# An antibody Fv against NAD kinase, mutation by mutation

The surface this antibody covers on NAD kinase (nadK) from Syntrophomonas wolfei runs from the end of a helix through an acidic loop into a strand. Neighbouring segments add hydrophobic and polar side chains around it.

Target sequence: MKIILVNNRFKENTEKKAQEIAGQLSALNVEVIIDNGLDEPYAGTVDFIMVLGGDGTMLRAARRYGQRAIPVLGVNMGTVGFLSNIEINELAEYLPLILREEYSLEARMMLEVAVFQQQSLLTRVFCLNELLLRSNSPRMLSFALEISGQKLEPYRGDGLIVSTTTGSTAYSLSAGGPIADPQLDAFIVTPVASHIINKRPLVVSPEREISLHLLEEREAIIGIDGQIKMDFGAENRVLIKRAPHPLLMVNLKAKPFFTSIDRSLQRQ

Starting Fv: VH: QVQLVQSGAEVKKPGSSVKVSCKASGGTFSSYAIHWVRQAPGQGLEWMGVIIPILGTADYNQRFKGRVTITADESTSTAYMELSSLRSEDTAVYYCARGHTWKTSHGYFDYWGQGTLVTVSS VL: DIVMTQTPLSLSVTPGQPASISCRSSQSLLHSIGYNYLHWYLQKPGQSPQLLIYLGSNRASGVPDRFSGSGSGTDFTLKISRVEAEDVGVYYCMQALQTPLTFGQGTKLEIK

Predicted starting complex, target first:
């Protein structure tokens, strides 16, 4: 059995704890790969991914491994988020169940984001929460949104968020989008500081394709999960689809989403 | 409580197809493997194949030479097994069973359907 | 394919006496993490199979403690310490290490 431990190299307690857990697993004849973000994603076959940290560390794991159909367990290291399932002090209790594969899975939709320069593919990335298009200057953007080839009236404002249901409690919420049940598959399209009053958030079928481009020369940025940034200009276009595979989140301990919303949001 | 309820008995002619359903209730459907096992009269158990609904992945026993198709409908929590080009040797009770895991292997079958008798005769 | 061989194929036991069923695999079922992917089922007359023992030695929920599983690698044993009338049926071992999953031939347990 081979397991990836994902941690954040900039948090001292997660690095030490990852080494401790790796030692415990190795004593049980489990091969362990540590991913602290410095190296390329591990390309070999693995059976399980354990994320040590908060939602940010889970977002990186999802982008690196989410398309590989590998179970991913969030282990909370202090601050309660939306993407952890168990606490670090419970890991020893649940470790026998992990090794026996006695757990359920929950699918979380991901976005596939393709950025073009003119007609050439510049990059393709996956994300769990959202794509953000925003202005990189005090000037507003003027941009076009197309949904499955249907052109909407032009947008004018600071930008736009295209979110999964998992991302509905992240930046989309702050911009006025709805909280969505993460078990649903949908896009949530949320304007950021729109000057056009009838531009409301949209909930869109996951089968649609979403396209964005600028209508005039402006400095803009594409943000991915609040962690990756790319320059975006009038020569660029982005295409957003549902990713081919969902993130497979491990469920060892029941975590009622709706009864915990207020606590989880206060921690963000 | 997890329960697996199968469709009723069927009588089929050689060369036709049969599709047996297995409806799950009382638990999460998509994250557990659903296996199909058959038992000819007076014989032992024979594994036919498996589906993992959350992945849409199926795997089959090569003995059936592509005659078996296993599918799942998450909206109804129902798995299906279709066996084509039926022969008299396919007369058997067909069981669905839930594995404790989402994998095609490693699973133990903690819940079984009641079985579906398929009789193939001219 | 992994071949599973059960012995005996038939067993006749006086009530209250012990019974033992052997299961042998053509290759080791022991995973590197220390688990044996070998499971036992009982099919009572006219019923669906039911799980008795999983991972070589763990009793399923509701299974009496007179049932025990032992063994590792290629050789496994199911024991019934005191056979009761309700224990009548056919016992199957199954390997789950790899697909295709394969069963033993079955052992029919009868009461004398």
């Amino acid at each position: 059995m081979k397991i990836i431990l994902v941690n954040n190299r900039f948090k001292e307690n997660t690095e030490k704890k990852a080494q401790e857990i790796a030692g415990q697993l190795s004593a049980l004849n489990v091969e362990v790969i540590i991913d602290n973000g410095l190296d390329e994603p591990y390309a070999g076959t693995v059976d399980f991914i354990m994320v040590l940290g908060g939602d940010g560390t889970m977002l990186r794991a999802a982008r690196r491994y989410g398309q590989r159909a590998i179970p991913v367990l969030g282990v909370n290291m202090g601050t309660v988020g939306f993407l952890s399932n168990i606490e670090i002090n419970e890991l020893a209790e649940y470790l026998p169940l992990i090794l026996r594969e006695e757990y359920s899975l929950e699918a979380r939709m991901m976005l596939e984001v393709a950025v073009f320069q003119q007609q050439s593919l510049l990059t393709r990335v996956f994300c769990l929460n959202e794509l953000l298009l925003r202005s990189n200057s005090p000037r507003m953007l003027s941009f076009a949104l197309e949904i499955s080839g249907q052109k909407l009236e032009p947008y004018r404002g600071d930008g736009l968020i295209v979110s999964t249901t998992t991302g509905s409690t992240a930046y989309s919420l702050s911009a006025g989008g709805p909280i969505a049940d993460p078990q649903l598959d949908a896009f949530i399209v949320t304007p950021v500081a729109s000057h056009i009053i009838n531009k409301r958030p949209l909930v869109v079928s996951p089968e649609r394709e979403i396209s964005l481009h600028l209508l005039e020369e402006r400095e803009a940025i594409i943000g991915i999960d609040g962690q990756i940034k790319m320059d975006f200009g009038a020569e660029n276009r982005v295409l957003i689809k549902r990713a081919p595979h969902p993130l497979l989140m491990v469920n060892l301990k029941a975590k009622p989403f709706f009864t915990s919303i207020d606590r989880s949001l206060q921690r963000q | 409580q997890v329960q697996l309820v199968q469709s009723g008995a069927e009588v089929k002619k050689p060369g036709s197809s049969v599709k047996v359903s297995c409806k799950a209730s009382g638990g999460t459907f998509s994250s557990y493997a659903i296996h199909w096992v058959r038992q000819a009269p007076g014989q032992g158990l024979e594994w036919m194949g498996v589906i993992i609904p959350i992945l849409g992945t199926a795997d089959y026993n090569q003995r059936f030479k592509g005659r078996v198709t296993i599918t799942a409908d998450e909206s109804t929590s129902t798995a299906y097994m279709e066996l084509s080009s039926l022969r008299s040797e396919d007369t058997a009770v067909y069981y669905c069973a839930r594995g404790h895991t989402w994998k095609t292997s490693h699973g133990y079958f903690d819940y079984w359907g009641q079985g579906t008798l398929v009789t193939v005769s001219s | 394919d992994i071949v599973m061989t059960q012995t005996p194929l038939s067993l006749s036991v006086t009530p209250g006496q012990p019974a033992s069923i052997s299961c042998r695999s053509s290759q080791s079922l022991l995973h590197s993490i220390g688990y044996n992917y070998l499971h036992w089922y009982l099919q009572k007359p006219g019923q669906s199979p039911q799980l008795l023992i999983y991972l070589g030695s763990n009793r399923a929920s509701g299974v009496p403690d007179r049932f025990s599983g032992s063994g590792s690698g290629t050789d496994f044993t199911l024991k019934i310490s005191r056979v009761e009338a309700e224990d009548v049926g056919v016992y199957y071992c199954m390997q789950a290490l790899q697909t295709p999953l394969t069963f033993g031939q079955g052992t029919k347990l009868e009461i004398k």

All structures and outcomes here are computed predictions, and none has been confirmed by experiment. Binder residues carry H: for the heavy chain or L: for the light chain, while target residues have no prefix. Numbering is sequential along each chain and follows no antibody scheme.

At the start, H:I54, H:L55 and H:W102 together cover a hydrophobic patch that includes P71, L105 and L248. CDR-H3 makes polar contacts with E101 and E102, and the light chain rests against M1, N29, L99 and R100. Each design is built from, and compared with, the best so far, called the baseline.

## Design 1: H:H35->S + L:Y35->F

Predicted binding is slightly weaker with this pair, so the starting Fv remains the baseline. Phenylalanine lacks tyrosine's hydroxyl but still lies against L99 and R100. H:35 has no steady target contact either way, so the contacts leave the loss unexplained.

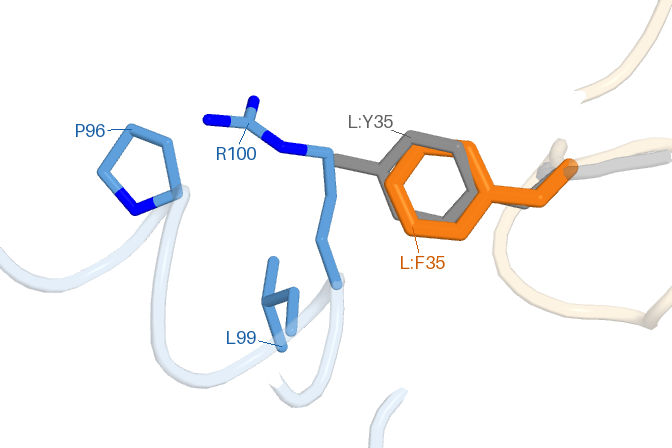
L:Y35->F beside P96, L99 and R100, with the old side chain in gray, the new one in orange and target residues in blue. These views use one predicted model apiece and draw its polar contacts as dashes; the text counts only contacts that most of the models share.

## Design 2: L:Y35->F + L:H39->Y

These mutations make predicted binding far weaker and are discarded. Beforehand, L:Y35 touches L99 and R100, while L:H39 has no stable contact. The mutant cannot be placed reliably on the target. A bulkier residue at L:39 might disturb the support beneath the loops, but that is conjecture.

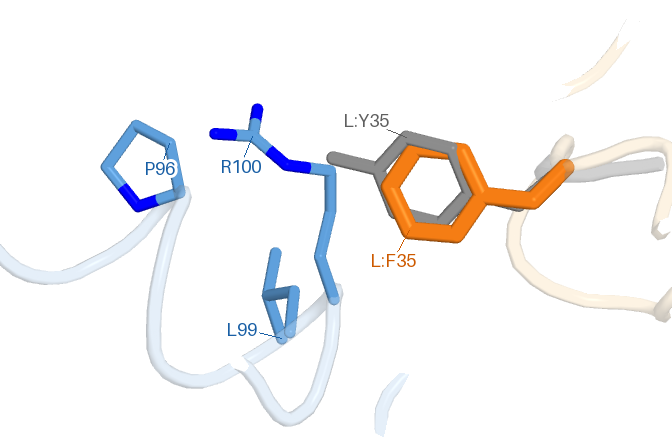
L:Y35->F shown with P96, L99 and R100.

## Design 3: L:Y35->F + L:N36->T

The result is slightly weaker predicted binding, and the baseline stays. The ring at L:35 keeps L99 and R100, and neither side chain at L:36 engages the target. A salt bridge appears between H:K103 and D47, showing that an added contact need not improve the whole design.

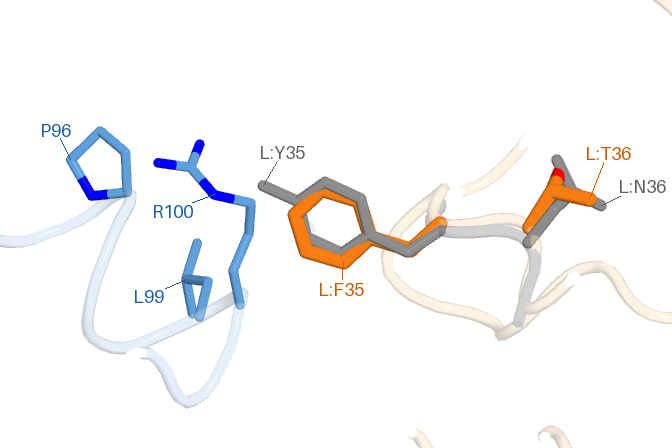
L:Y35->F + L:N36->T near P96, L99 and R100.

## Design 4: H:Y108->W + L:Y35->F

Predicted binding is slightly stronger, and this pair enters the baseline. H:108 trades a hydrogen bond to E102 for packing against it. L:F35 retains L99 and R100, while L:H31 loosens from M1. Since L:Y35->F also appears in the weaker designs, tryptophan is a plausible contributor, though it is not tested alone.

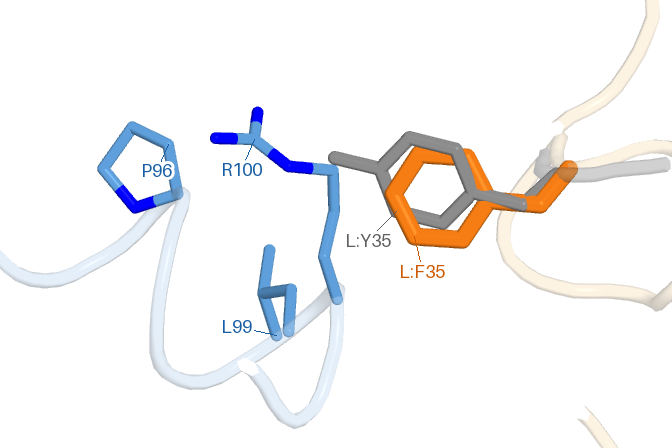
L:Y35->F next to P96, L99 and R100.

## Design 5: H:T57->Y + H:W108->Y

This combination gives slightly weaker predicted binding and is dropped. Tyrosine at H:108 recovers the hydrogen bond to E102 in place of tryptophan's packing. H:57 makes no lasting contact as threonine or tyrosine, and either mutation could carry the cost.

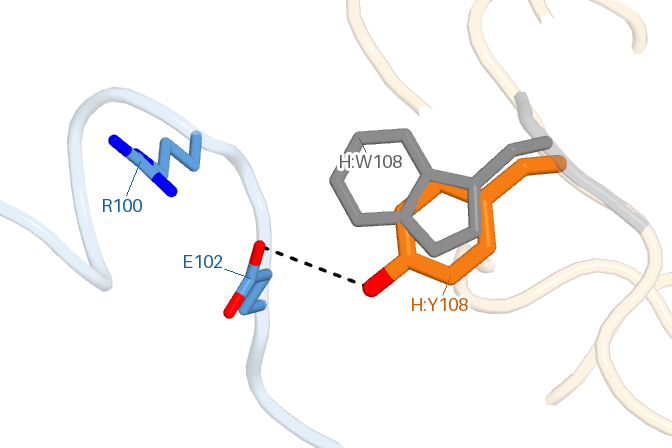
H:W108->Y with R100 and E102.

## Design 6: H:Y32->V

Valine leaves predicted binding about the same and is not adopted. The shorter side chain loses tyrosine's contact with S104, and H:I54 comes away from L105. Both contacts therefore seem dispensable in this setting.

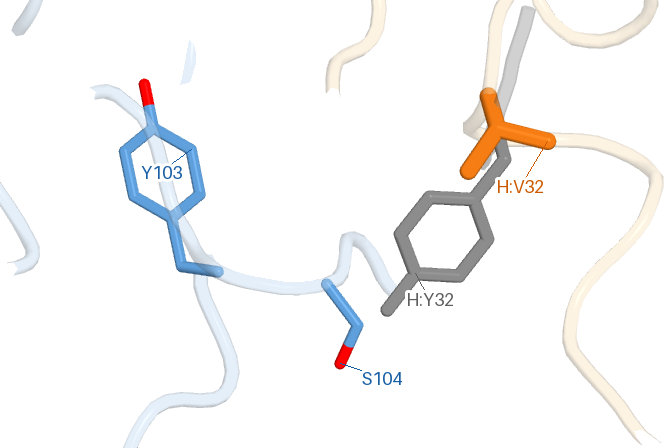
H:Y32->V beside Y103 and S104.

## Design 7: H:S31->N + H:W108->Y

Predicted binding is weaker, so neither mutation is kept. In the baseline, H:S31 touches L105 and hydrogen-bonds to its backbone. Asparagine does both and also reaches S104, while H:108 switches from packing to hydrogen bonding with E102. The larger amide may fit less comfortably against the strand, although the contacts show no clear defect.

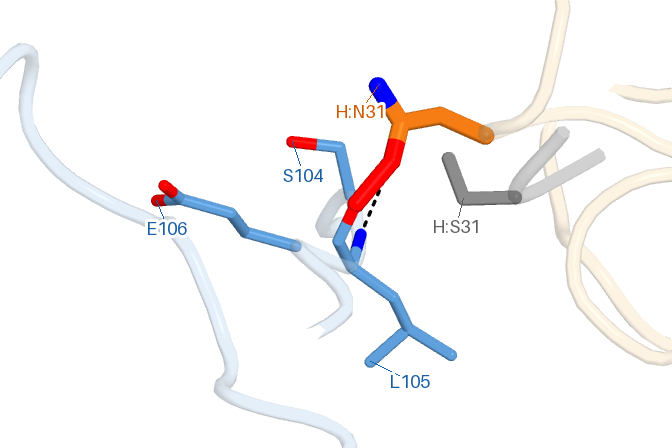
H:S31->N alongside S104, L105 and E106.

## Design 8: H:T104->P + H:W108->Y

There is essentially no change in predicted binding, and the baseline holds. Neither threonine nor proline at H:104 engages the target. H:Y108 again hydrogen-bonds to E102, and L:H31 settles back against M1. The reversion is tolerated here, which suggests that asparagine is the liability in design 7.

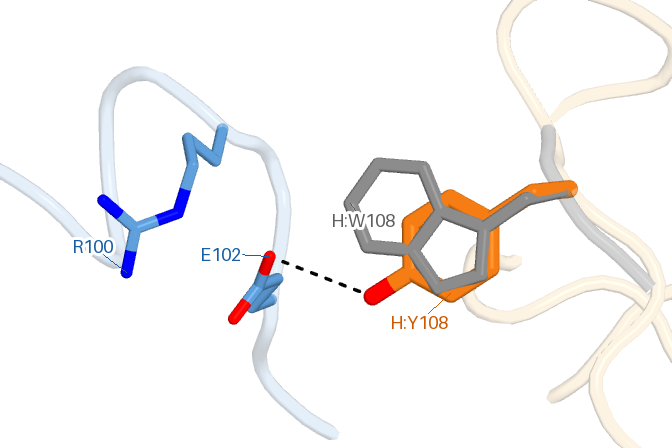
H:W108->Y near R100 and E102.

## Design 9: H:A58->T + L:F35->L + L:N58->D

Together these make predicted binding stronger, and all three are carried forward. L:N58 has no steady contact, whereas L:D58 forms a salt bridge with R100. Leucine at L:35 gives up L99 but stays against R100, and H:58 remains off the interface.

Arginine offers both a hydrocarbon stem for packing and a positive tip for pairing with a carboxylate. The new charge pair is thus an attractive explanation, though its effect is not isolated.

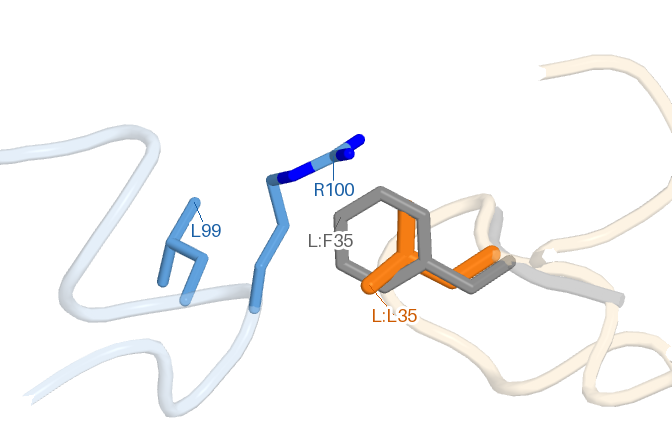
L:F35->L beside L99 and R100.

## Design 10: H:V50->G + H:T57->K + H:W108->Y + L:H31->R + L:S32->D

Slightly stronger predicted binding makes this set the new baseline. Where L:H31 only grazes M1, the longer, positive arginine packs against it and forms a salt bridge with D47. L:32 keeps its backbone hydrogen bond to N29, and H:108 returns from packing to hydrogen bonding with E102. H:50 and H:57 have no steady contacts before or after.

Elsewhere, H:L55 gains A69 and H:H106 packs against E101, while H:W102 loses Y103 and H:K103 loses D47. Arginine may be taking over as the partner of D47, but no single mutation can be credited.

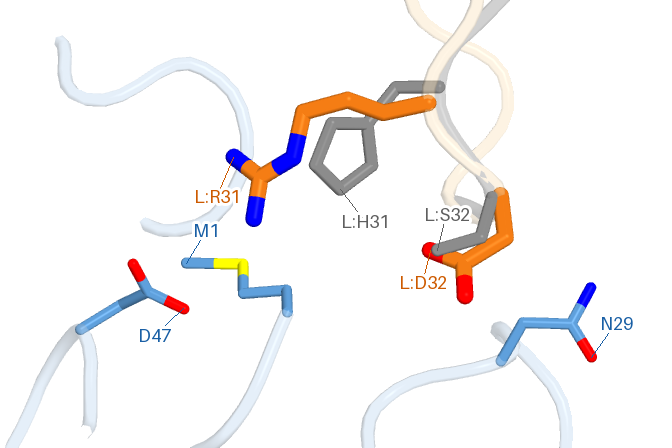
L:S32->D + L:H31->R with M1, N29 and D47.

## Design 11: H:S30->K

Predicted binding is about the same with lysine, so the baseline is retained. Serine has no stable contact, and lysine merely brushes A107, whose methyl group offers its charge no partner.

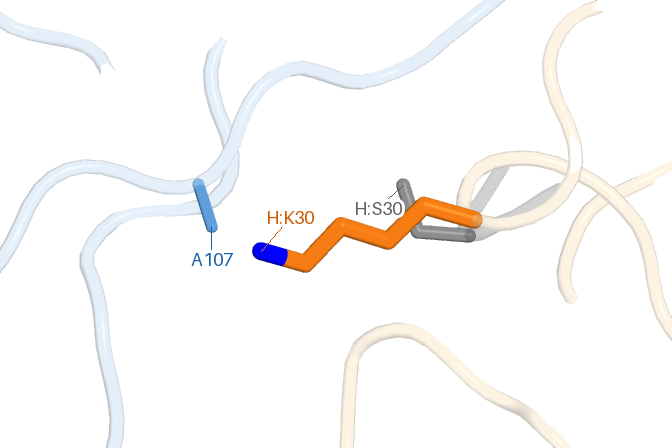
H:S30->K near A107.

## Design 12: H:W102->Y

Exchanging these aromatics leaves predicted binding essentially level, and tryptophan stays. Both rings cover P71 and L105, suggesting that this patch accepts a broad hydrophobic face without requiring an indole.

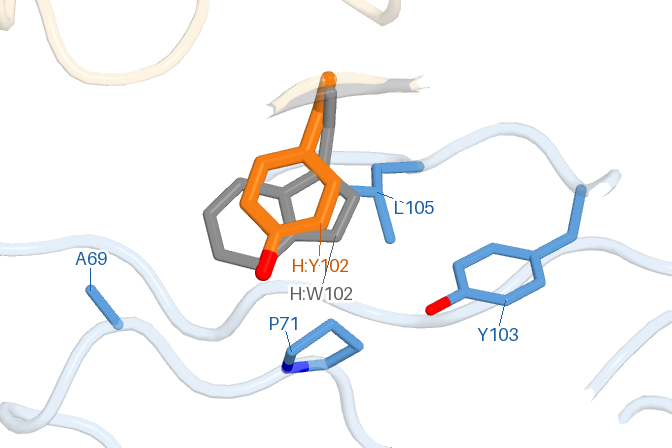
H:W102->Y among A69, P71, Y103 and L105.

## Design 13: H:T58->A + L:L101->Y

The pair yields weaker predicted binding and is set aside. Neither position holds the target before or after, so the effect is probably indirect. H:T101 gains packing and a backbone hydrogen bond with E101, and H:W102 reaches Y103. Meanwhile, packing is lost between H:S31 and S104, H:L55 and L248, and H:H106 and E101, which may reflect a less favorable seating of the loops.

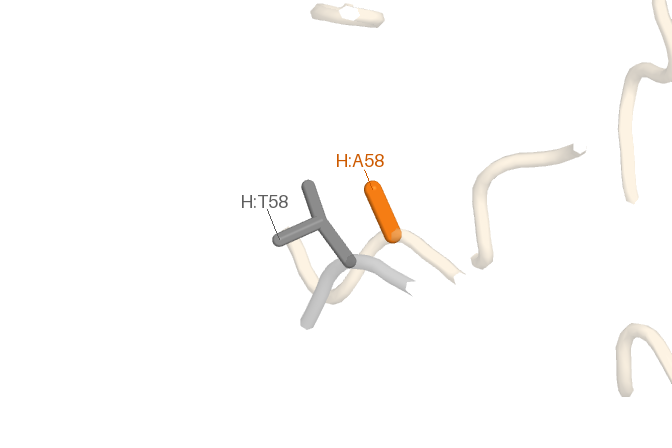
H:T58->A, with no target residue close enough to be drawn.

## Design 14: H:S30->K + H:S105->T + L:L55->F

Predicted binding becomes slightly stronger, and all three mutations join the baseline. H:K30 again just reaches A107, and H:105 stays out of contact. Phenylalanine replaces leucine against R100, where a flat ring could suit arginine's guanidinium group. Because H:S30->K alone makes little difference, the gain probably involves one or both of its companions.

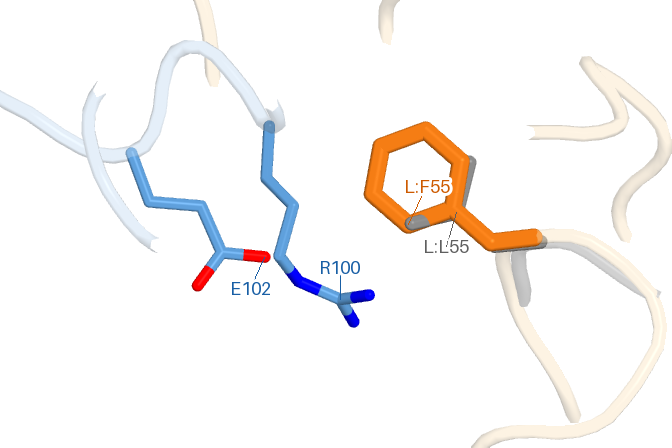
L:L55->F beside R100 and E102.

## Design 15: H:Y32->I + H:H106->K + L:Y54->K

With these mutations predicted binding is far weaker, and none is kept. H:H106 hydrogen-bonds to E101 and packs against it, whereas lysine hardly reaches it. H:I32 loses tyrosine's faint contacts with Y103 and S104. At framework position L:54, glancing contacts with R100 and E102 give way to a salt bridge with E102.

Among other shifts, H:K103 regains D47, while H:L55 loses A69 and L:R31 loses M1. The new salt bridges apparently cannot offset the disruption. Losing histidine's fit to E101 is one possible cause.

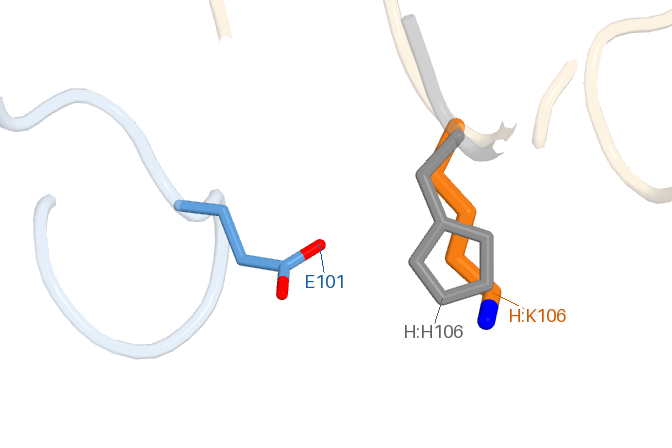
H:H106->K next to E101.

## Design 16: H:T101->H + H:K103->Y

Far weaker predicted binding rules out this pair. In the baseline, H:T101 skims E101 and H:K103 forms a salt bridge with it. The mutant has no dependable modelled placement, so its contacts are unknown. Tyrosine cannot supply lysine's charge and histidine may crowd the loop, so either could contribute.

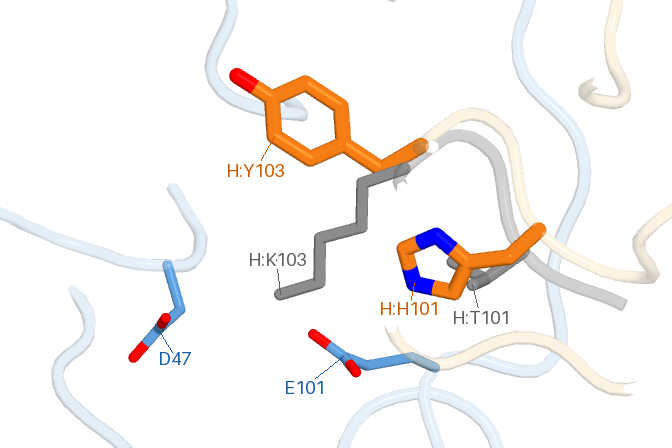
H:T101->H + H:K103->Y shown with D47 and E101.

## Design 17: H:G56->S + H:K57->R + H:T58->A

Predicted binding barely moves, and the baseline stands. None of these CDR-H2 positions has a steady target contact in either form. Tolerance of H:T58->A here points toward L:L101->Y as the problem in design 13, although the backgrounds differ.

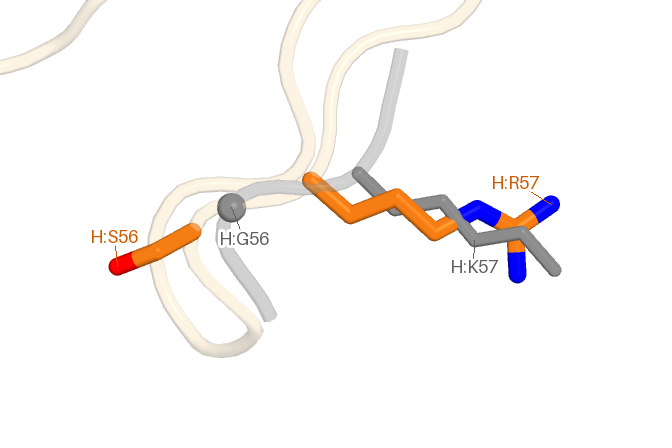
H:K57->R + H:G56->S, with no target residue near enough to be drawn.

## The resulting Fv

Design 14 is the best overall, with far stronger predicted binding than the start and a confidently modelled interface. It accumulates the mutations of designs 4, 9, 10 and 14, during which H:108 returns to tyrosine and L:35 ends as leucine.

Final Fv: VH: QVQLVQSGAEVKKPGSSVKVSCKASGGTFKSYAIHWVRQAPGQGLEWMGGIIPILGKTDYNQRFKGRVTITADESTSTAYMELSSLRSEDTAVYYCARGHTWKTTHGYFDYWGQGTLVTVSS VL: DIVMTQTPLSLSVTPGQPASISCRSSQSLLRDIGLNYLHWYLQKPGQSPQLLIYFGSDRASGVPDRFSGSGSGTDFTLKISRVEAEDVGVYYCMQALQTPLTFGQGTKLEIK

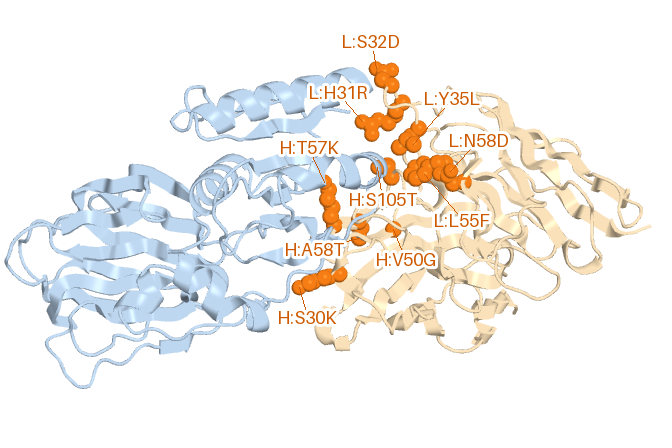
The whole final complex, with the target in pale blue, the binder in pale orange and side chains that differ from the start as orange spheres.

## What this target wants from a binder

The predictions favor surrounding R100 with nonpolar packing from L:L35 and L:F55 and a negative charge from L:D58, while H:H100 hydrogen-bonds to its backbone. The acidic residues take well-placed cations and hydrogen-bond donors: H:K103 and H:H106 at E101, H:Y108 at E102, and L:R31 at D47. Tryptophan is also workable at H:108. Most of these preferences are inferred from combined mutations.

The hydrophobic patch is served by aliphatic H:I54 and H:L55, with either tryptophan or tyrosine at H:102. A small polar serine at H:31 appears to suit the L105 backbone. In CDR-L1, L:R31 and L:I33 cover M1, and L:32 keeps its backbone hydrogen bond to N29 as serine or aspartate.

The predictions argue against combinations that replace H:K103 or H:H106, and against those that put tyrosine at L:39 or L:101, even though these light-chain positions make no steady target contact in the baseline. They favor extra salt bridges only where the surrounding fit is largely preserved.